Q: The target is a bacterial type II toxin-antitoxin system RelE/ParE family toxin.

Target sequence: MYRIATTPEFDTNLKRLDRDIARRIIKKTEWLSHHPETLRFPLKNPPKDLKGIQKYRIGDYRVLLWVDHKERQITLYGVEHRRSVYDDI

Starting minibinder: MVEQIIRFFEERGFFIILSLDLKMAYALKDGKLYTYEVKRDGNIYSFTPVYDPSDPSYEVRVN

A: Every structure and effect described here rests on a computed prediction, not a measurement.

Q: The first mutant changes the binder with F15Y and Y26Q. F15 rests against target E30, while Y26 contacts target T6, D11, L14 and I26 and hydrogen-bonds to D11. Does the pair make the binder stickier?

A: No, it is predicted to be far less sticky, so the starting design remains the current lead. No reliable pose emerges. Losing the Y26 ring is a plausible cause, but the changes are not separated.

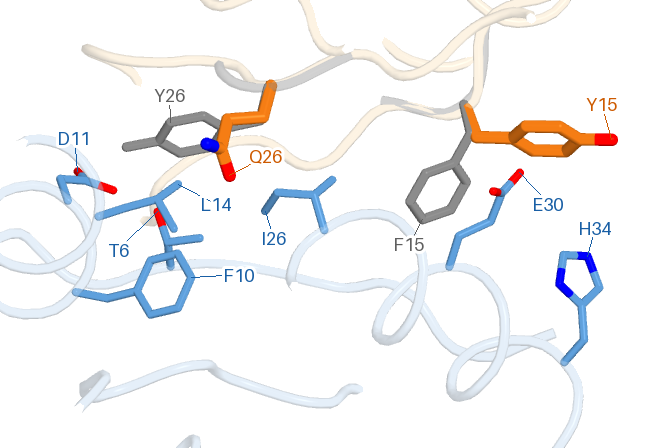
Y26Q and F15Y are overlaid on the earlier pose, with old side chains gray, new ones orange, and target residues including D11, L14 and E30 blue. The close-ups each come from a single predicted structure, whose polar contacts are dashed; the description keeps to bonds found in a majority of the models.

Q: Binder I17 sits against target I4, A5 and I26, and binder Y51 against target R19. What is the predicted binding consequence of I17E with Y51K?

A: Decline, and a steep one. The binder has no convincing placement. Burying glutamate among nonpolar side chains could be costly, as could bringing lysine near an arginine.

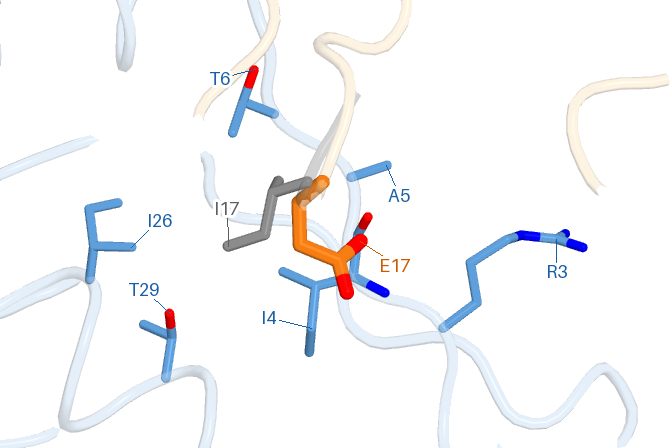
I17E is overlaid on the earlier pose beside target I4, A5 and I26.

Q: Another mutant puts I17N at that nonpolar patch and adds S19Y, replacing a serine that grazes target T6 and D11. Does this reduce binding?

A: Yes, predicted binding falls sharply, and the pose is uncertain. Asparagine may be too polar for the patch, or tyrosine too large for the serine's space.

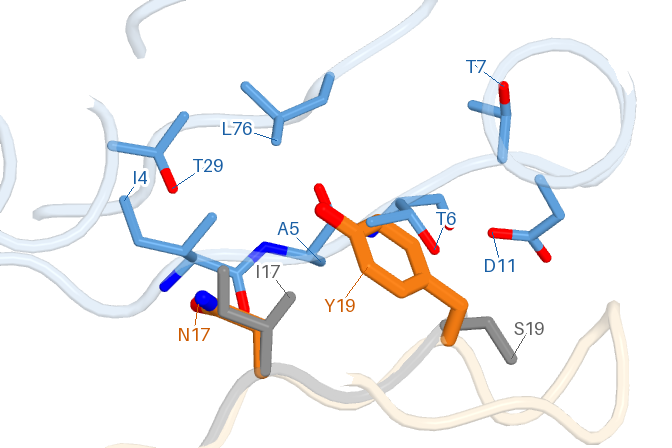
I17N and S19Y are laid onto the earlier pose near target I4, A5, T6 and D11.

Q: Binder L33 meets A22, R23 and I26 on a target helix, and binder Y51 meets target R19. How should L33I with Y51R rank against the current lead?

A: Far below it in predicted binding, with no dependable pose. Isoleucine branches closer to the backbone and may fit poorly, while the new arginine may repel target R19.

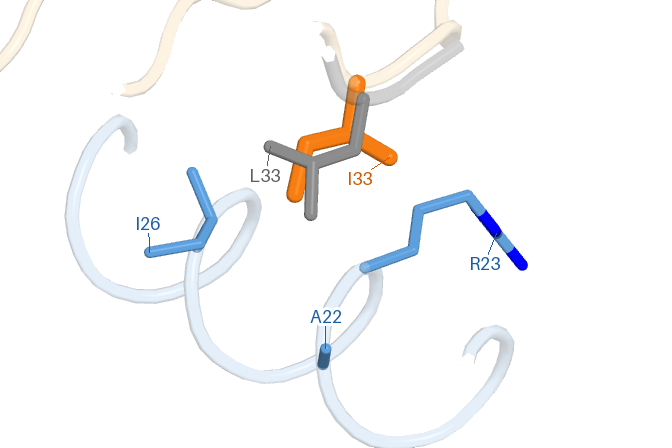
L33I appears with target A22, R23 and I26.

Q: M24, on the binder's second strand, lies against target D11 and K15. Does M24D favor or disfavor binding?

A: It disfavors binding in the prediction. The binder sits differently, and D24 finds no lasting target contact. A short, charged side chain probably cannot replace methionine's flexible, nonpolar reach, even with a lysine nearby.

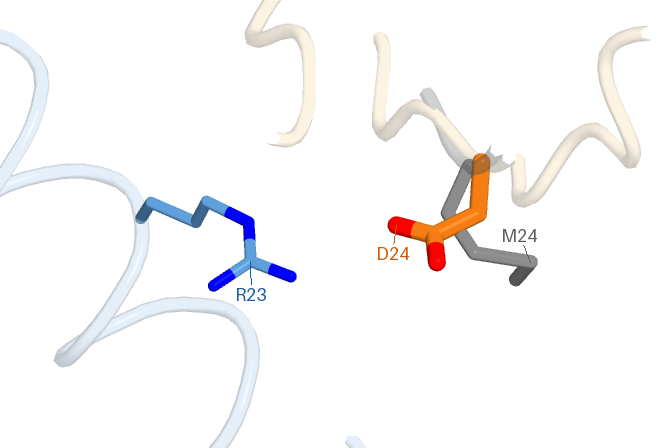
M24D is shown with target R23, the old binder laid onto the new pose.

Q: I17T again alters the contact with target I4, A5 and I26, and comes with D52V, at a loop position without a regular target partner. Is this mutant likely to be stickier?

A: No, it is expected to be much less sticky, and its placement is unresolved. Threonine keeps isoleucine's branching but is smaller and more polar. The I17 mutants together suggest a need for nonpolar bulk, although each carries a second change.

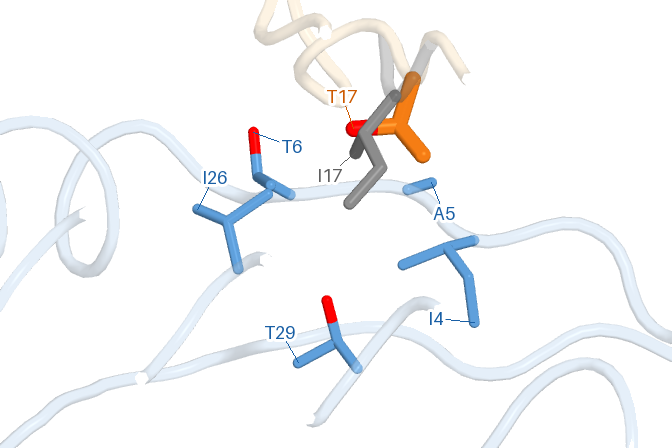
I17T is overlaid on the earlier pose near target I4, A5 and I26.

Q: S19, on the binder's first strand, only brushes target T6 and D11. Does S19G alone make the binder stickier?

A: No, it is modelled as less sticky. The pose changes, leaving G19 in faint contact with target R23. Glycine may loosen the strand that pairs with the target, so even a light contact can mark a structurally useful residue.

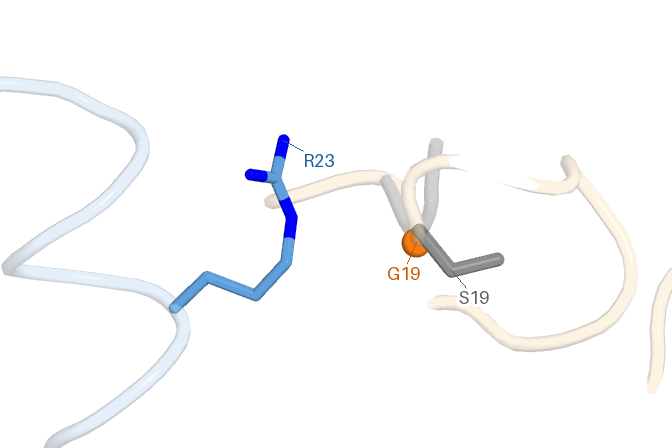
S19G is shown near target R23, with the old binder superimposed on the new pose.

Q: Binder E3 forms a salt bridge with target R3, and the backbone of binder L18 hydrogen-bonds to that of target T6. What verdict describes the predicted effect of E3D with L18P?

A: Decline. In an altered pose, D3 has no stable partner and the P18 backbone bonds to target R23. Proline lacks an amide hydrogen and fits strands poorly, so it may disrupt the pairing, though the shorter acid could also contribute.

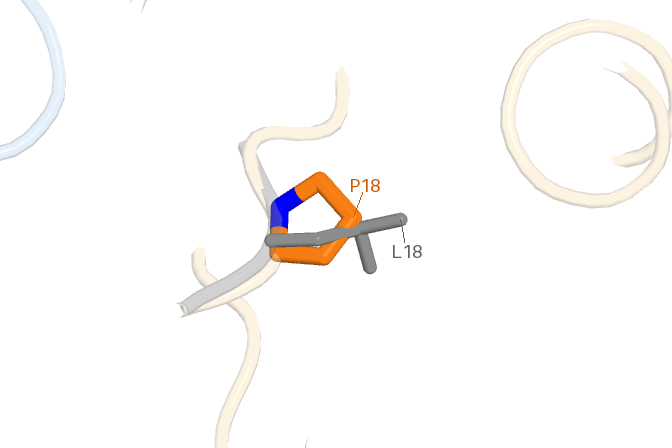
L18P is shown with the old binder laid onto the new pose.

Q: Binder Y26 touches target T6, D11, L14 and I26, while binder L28 touches target I26, K27 and E30. Does Y26H with L28W reduce binding?

A: No, it increases predicted binding, and this mutant becomes the current lead. H26 keeps the hydrogen bond to target D11 but loses the tyrosine's packing, while W28 lies against target R23 and K27. Tryptophan's broad ring may suit those long, positive side chains, though this pair alone cannot assign the credit.

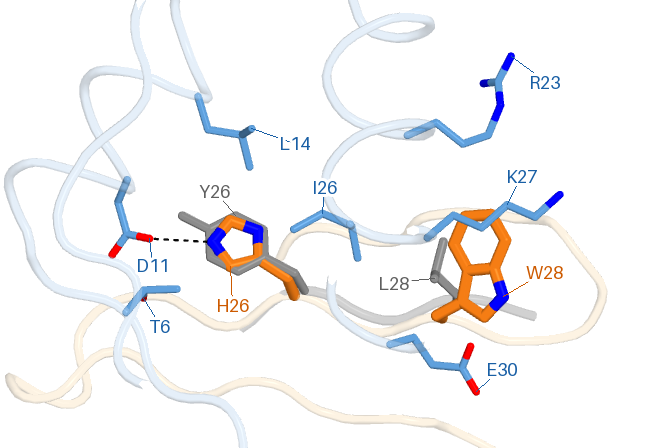
Y26H and L28W appear with target D11, L14, R23, I26 and K27.

Q: Binder L20 contacts target A5 and shares a backbone hydrogen bond with target T6, whereas binder K39 has no consistent contact. Where does L20E with K39T rank against the current lead?

A: Far below it in computed binding. E20 retains the backbone bond but loses the contact with target A5, and T39 remains unengaged. The loss of nonpolar packing at position 20 seems the likelier cause.

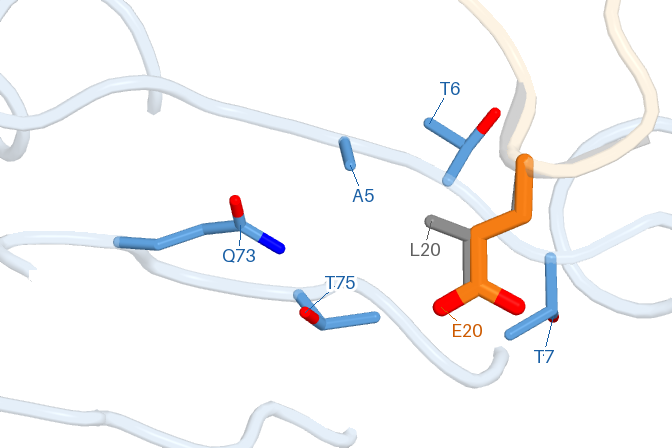
L20E is drawn with target A5, T6, T7, Q73 and T75.

Q: E3D shortens the acid paired with target R3, and L18R replaces a leucine whose backbone bonds to target T6. Together, do they favor or disfavor binding?

A: They are predicted to disfavor it. Both interactions survive, binder M24 gains contact with target K15, and binder D21 no longer sits near the like charge of target D11. These contacts do not explain the decline.

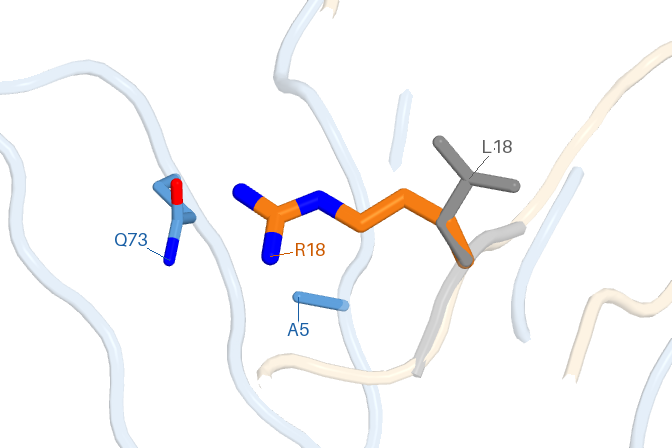
L18R is shown beside target A5 and Q73.

Q: H26 in the current lead hydrogen-bonds to target D11. Is H26Y likely to make the binder stickier?

A: Yes, it is predicted to be stickier and becomes the current lead. Y26 keeps the bond and adds packing against target T6, D11 and L14, probably filling the site better. Only L28W now distinguishes this design from the start, so the earlier gain traces to tryptophan.

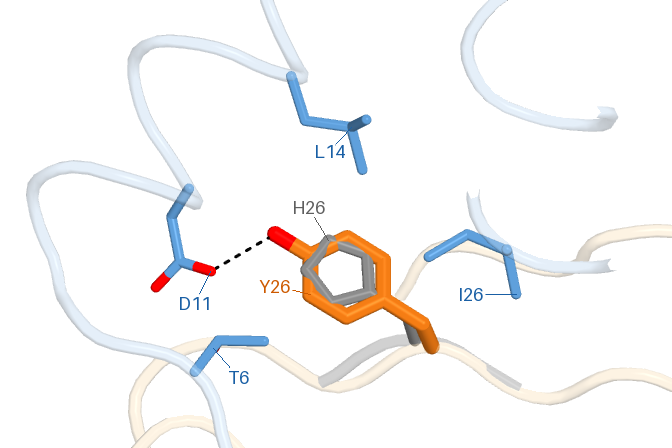
H26Y appears among target T6, D11, L14 and I26.

Q: Neither M1, at the binder's tip, nor Y45, on its fourth strand, keeps contact with the target. Does M1P with Y45F make the binder stickier?

A: Yes, it is computed to be stickier, and both changes join the current lead. Neither new residue engages the target steadily, so contacts offer no explanation. An effect on the binder's own fold is possible.

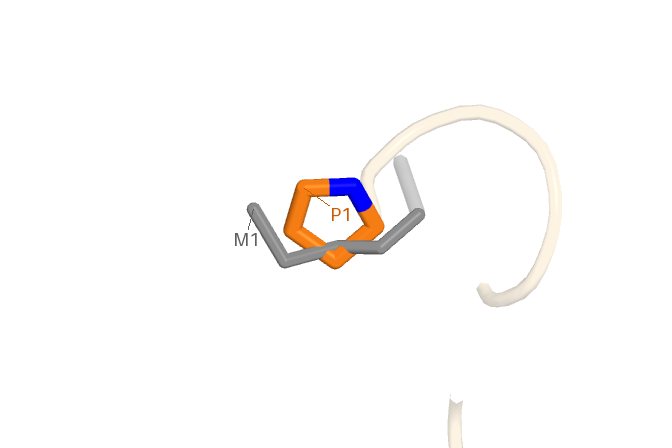
M1P is shown with no target residue close enough to draw.

Q: Binder S19 skims target T6 and D11, and binder Y51 leans on target R19. What is predicted for S19Y with Y51E?

A: Decline, by a wide margin. No trustworthy pose appears, although glutamate could in principle pair with arginine. Crowding at position 19 or loss of the ring at 51 may be responsible.

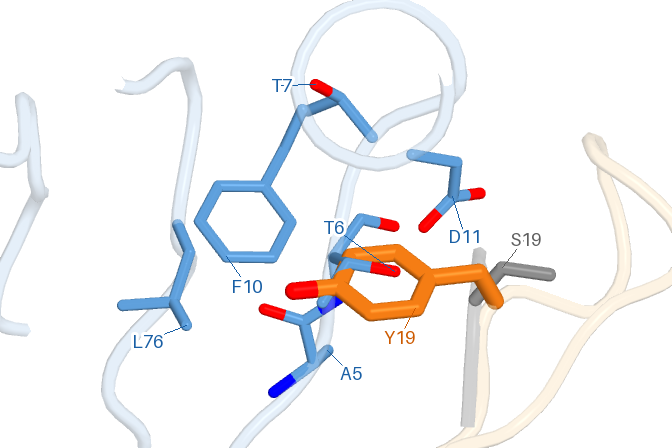
S19Y is overlaid on the earlier pose near target T6, F10 and D11.

Q: Binder L18 bonds through its backbone to target T6, and binder L33 now touches target R23 and I26. Does L18F with L33M reduce binding?

A: Yes, modelled binding drops greatly. F18 keeps the backbone bond and M33 reaches target A22, R23 and I26, but binder I6, F15 and I17 lose contact with target R3, I4 and A5, respectively. The new side chains may nudge the binder away from the target's strand.

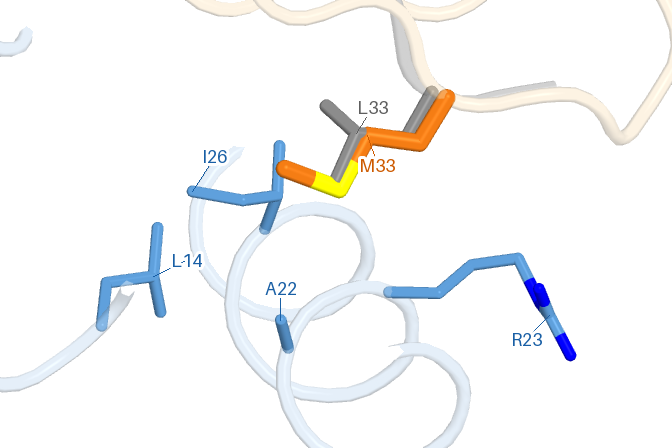
L33M is drawn with target L14, A22, R23 and I26.

Q: Binder M24 rests on target D11, and binder W28 on target R23 and K27. How does M24R with W28F rank against the current lead?

A: Below it in predicted binding. R24 still touches target D11, F28 contacts target I26 and K27, and the backbone of binder G31 loses its hydrogen bond to target R23. The smaller ring may hold that arginine less well, though M24R could share the blame.

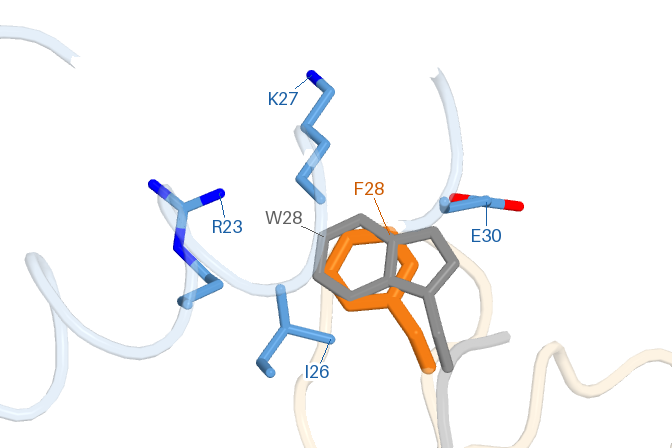
W28F appears with target R23, I26, K27 and E30.

Q: Binder V2 makes only glancing contact with target R3, as binder S19 does with target T6 and D11. Does V2Q with S19L favor or disfavor binding?

A: It strongly disfavors predicted binding, leaving the pose in doubt. Leucine, like tyrosine, may be too bulky at position 19, but an effect of V2Q cannot be excluded.

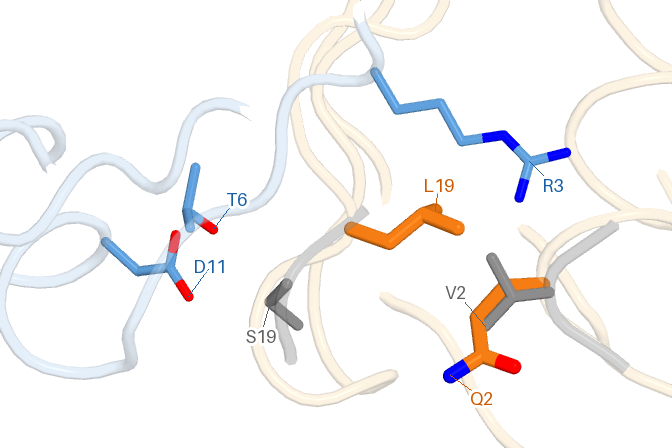
S19L and V2Q are laid onto the earlier pose with target R3, T6 and D11.

Q: Binder E10 just reaches target M1, and binder D21 sits near the like charge of target D11. Is E10W with D21W likely to be stickier?

A: No, it is expected to be far less sticky, with no clear bound arrangement. Any relief of charge repulsion may be outweighed by the difficulty of accommodating the large rings.

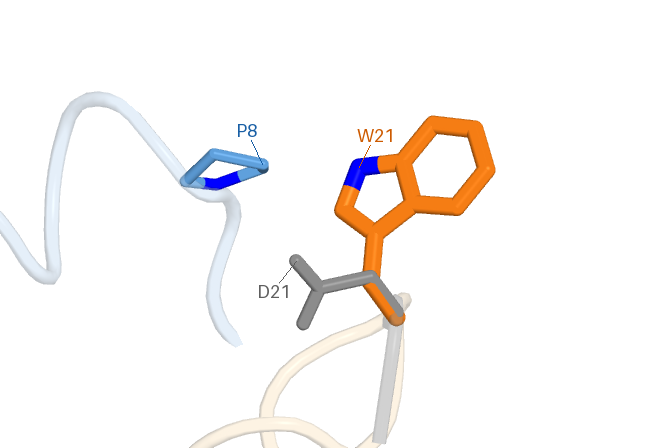
D21W is shown near target P8.

Q: M24R replaces the methionine against target D11, this time alongside S46R, at a fourth-strand position with no persistent target contact. Does this make the binder stickier?

A: No, the prediction is less sticky. R24 touches target D11 but also approaches the positive charge of target K15, while R46 finds no partner. With opposite target charges side by side, neutral methionine may fit better than either arginine or aspartate.

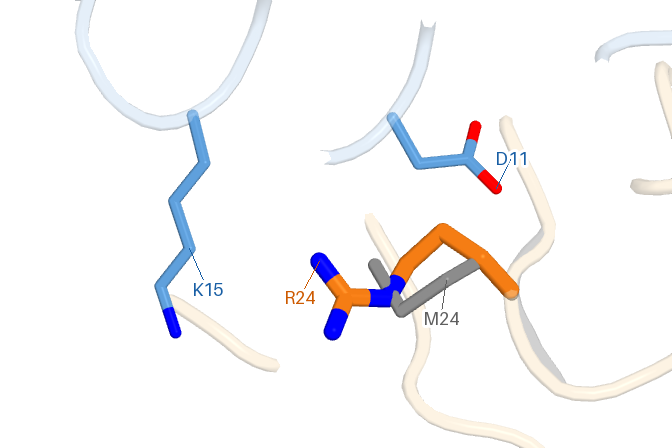
M24R is drawn with target D11 and K15.

Q: Which design is best overall?

A: The one carrying M1P, L28W and Y45F. It is predicted to bind far better than the start, and its interface is modelled with confidence.

Final sequence: PVEQIIRFFEERGFFIILSLDLKMAYAWKDGKLYTYEVKRDGNIFSFTPVYDPSDPSYEVRVN

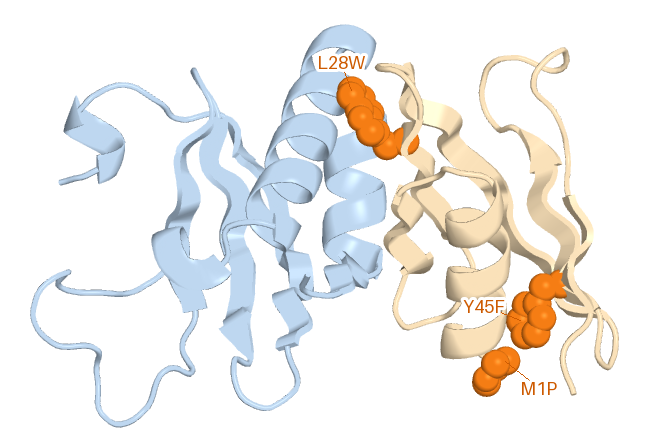
The whole final complex shows the target in pale blue and the binder in pale orange, with side chains that differ from the start as orange spheres.

Q: What does this target want from a binder?

A: The predictions favor a binder that pairs with the target's strand and covers the neighboring helical surface. The backbones of binder L18 and L20 hydrogen-bond to target T6, while nonpolar I17 and L20 between them cover target I4, A5 and I26. Serine is preferred at binder position 19, apparently because it is small without being as flexible as glycine.

The clearest side-chain preferences are tyrosine at binder position 26, which both packs and hydrogen-bonds around target D11, and tryptophan at 28, against target R23 and K27. Neutral M24 suits the area near target D11 and K15. Binder F15, L33, Y51 and the E3 salt bridge to target R3 add further contacts, though none is varied alone.

The predictions argue against polar replacements at binder positions 17 and 20, charge at 24, proline or glycine in the pairing strand, and extra bulk at 18, 19 or 21. Most of these cautions come from paired changes, so they are firmest for the ones seen alone, M24D and S19G.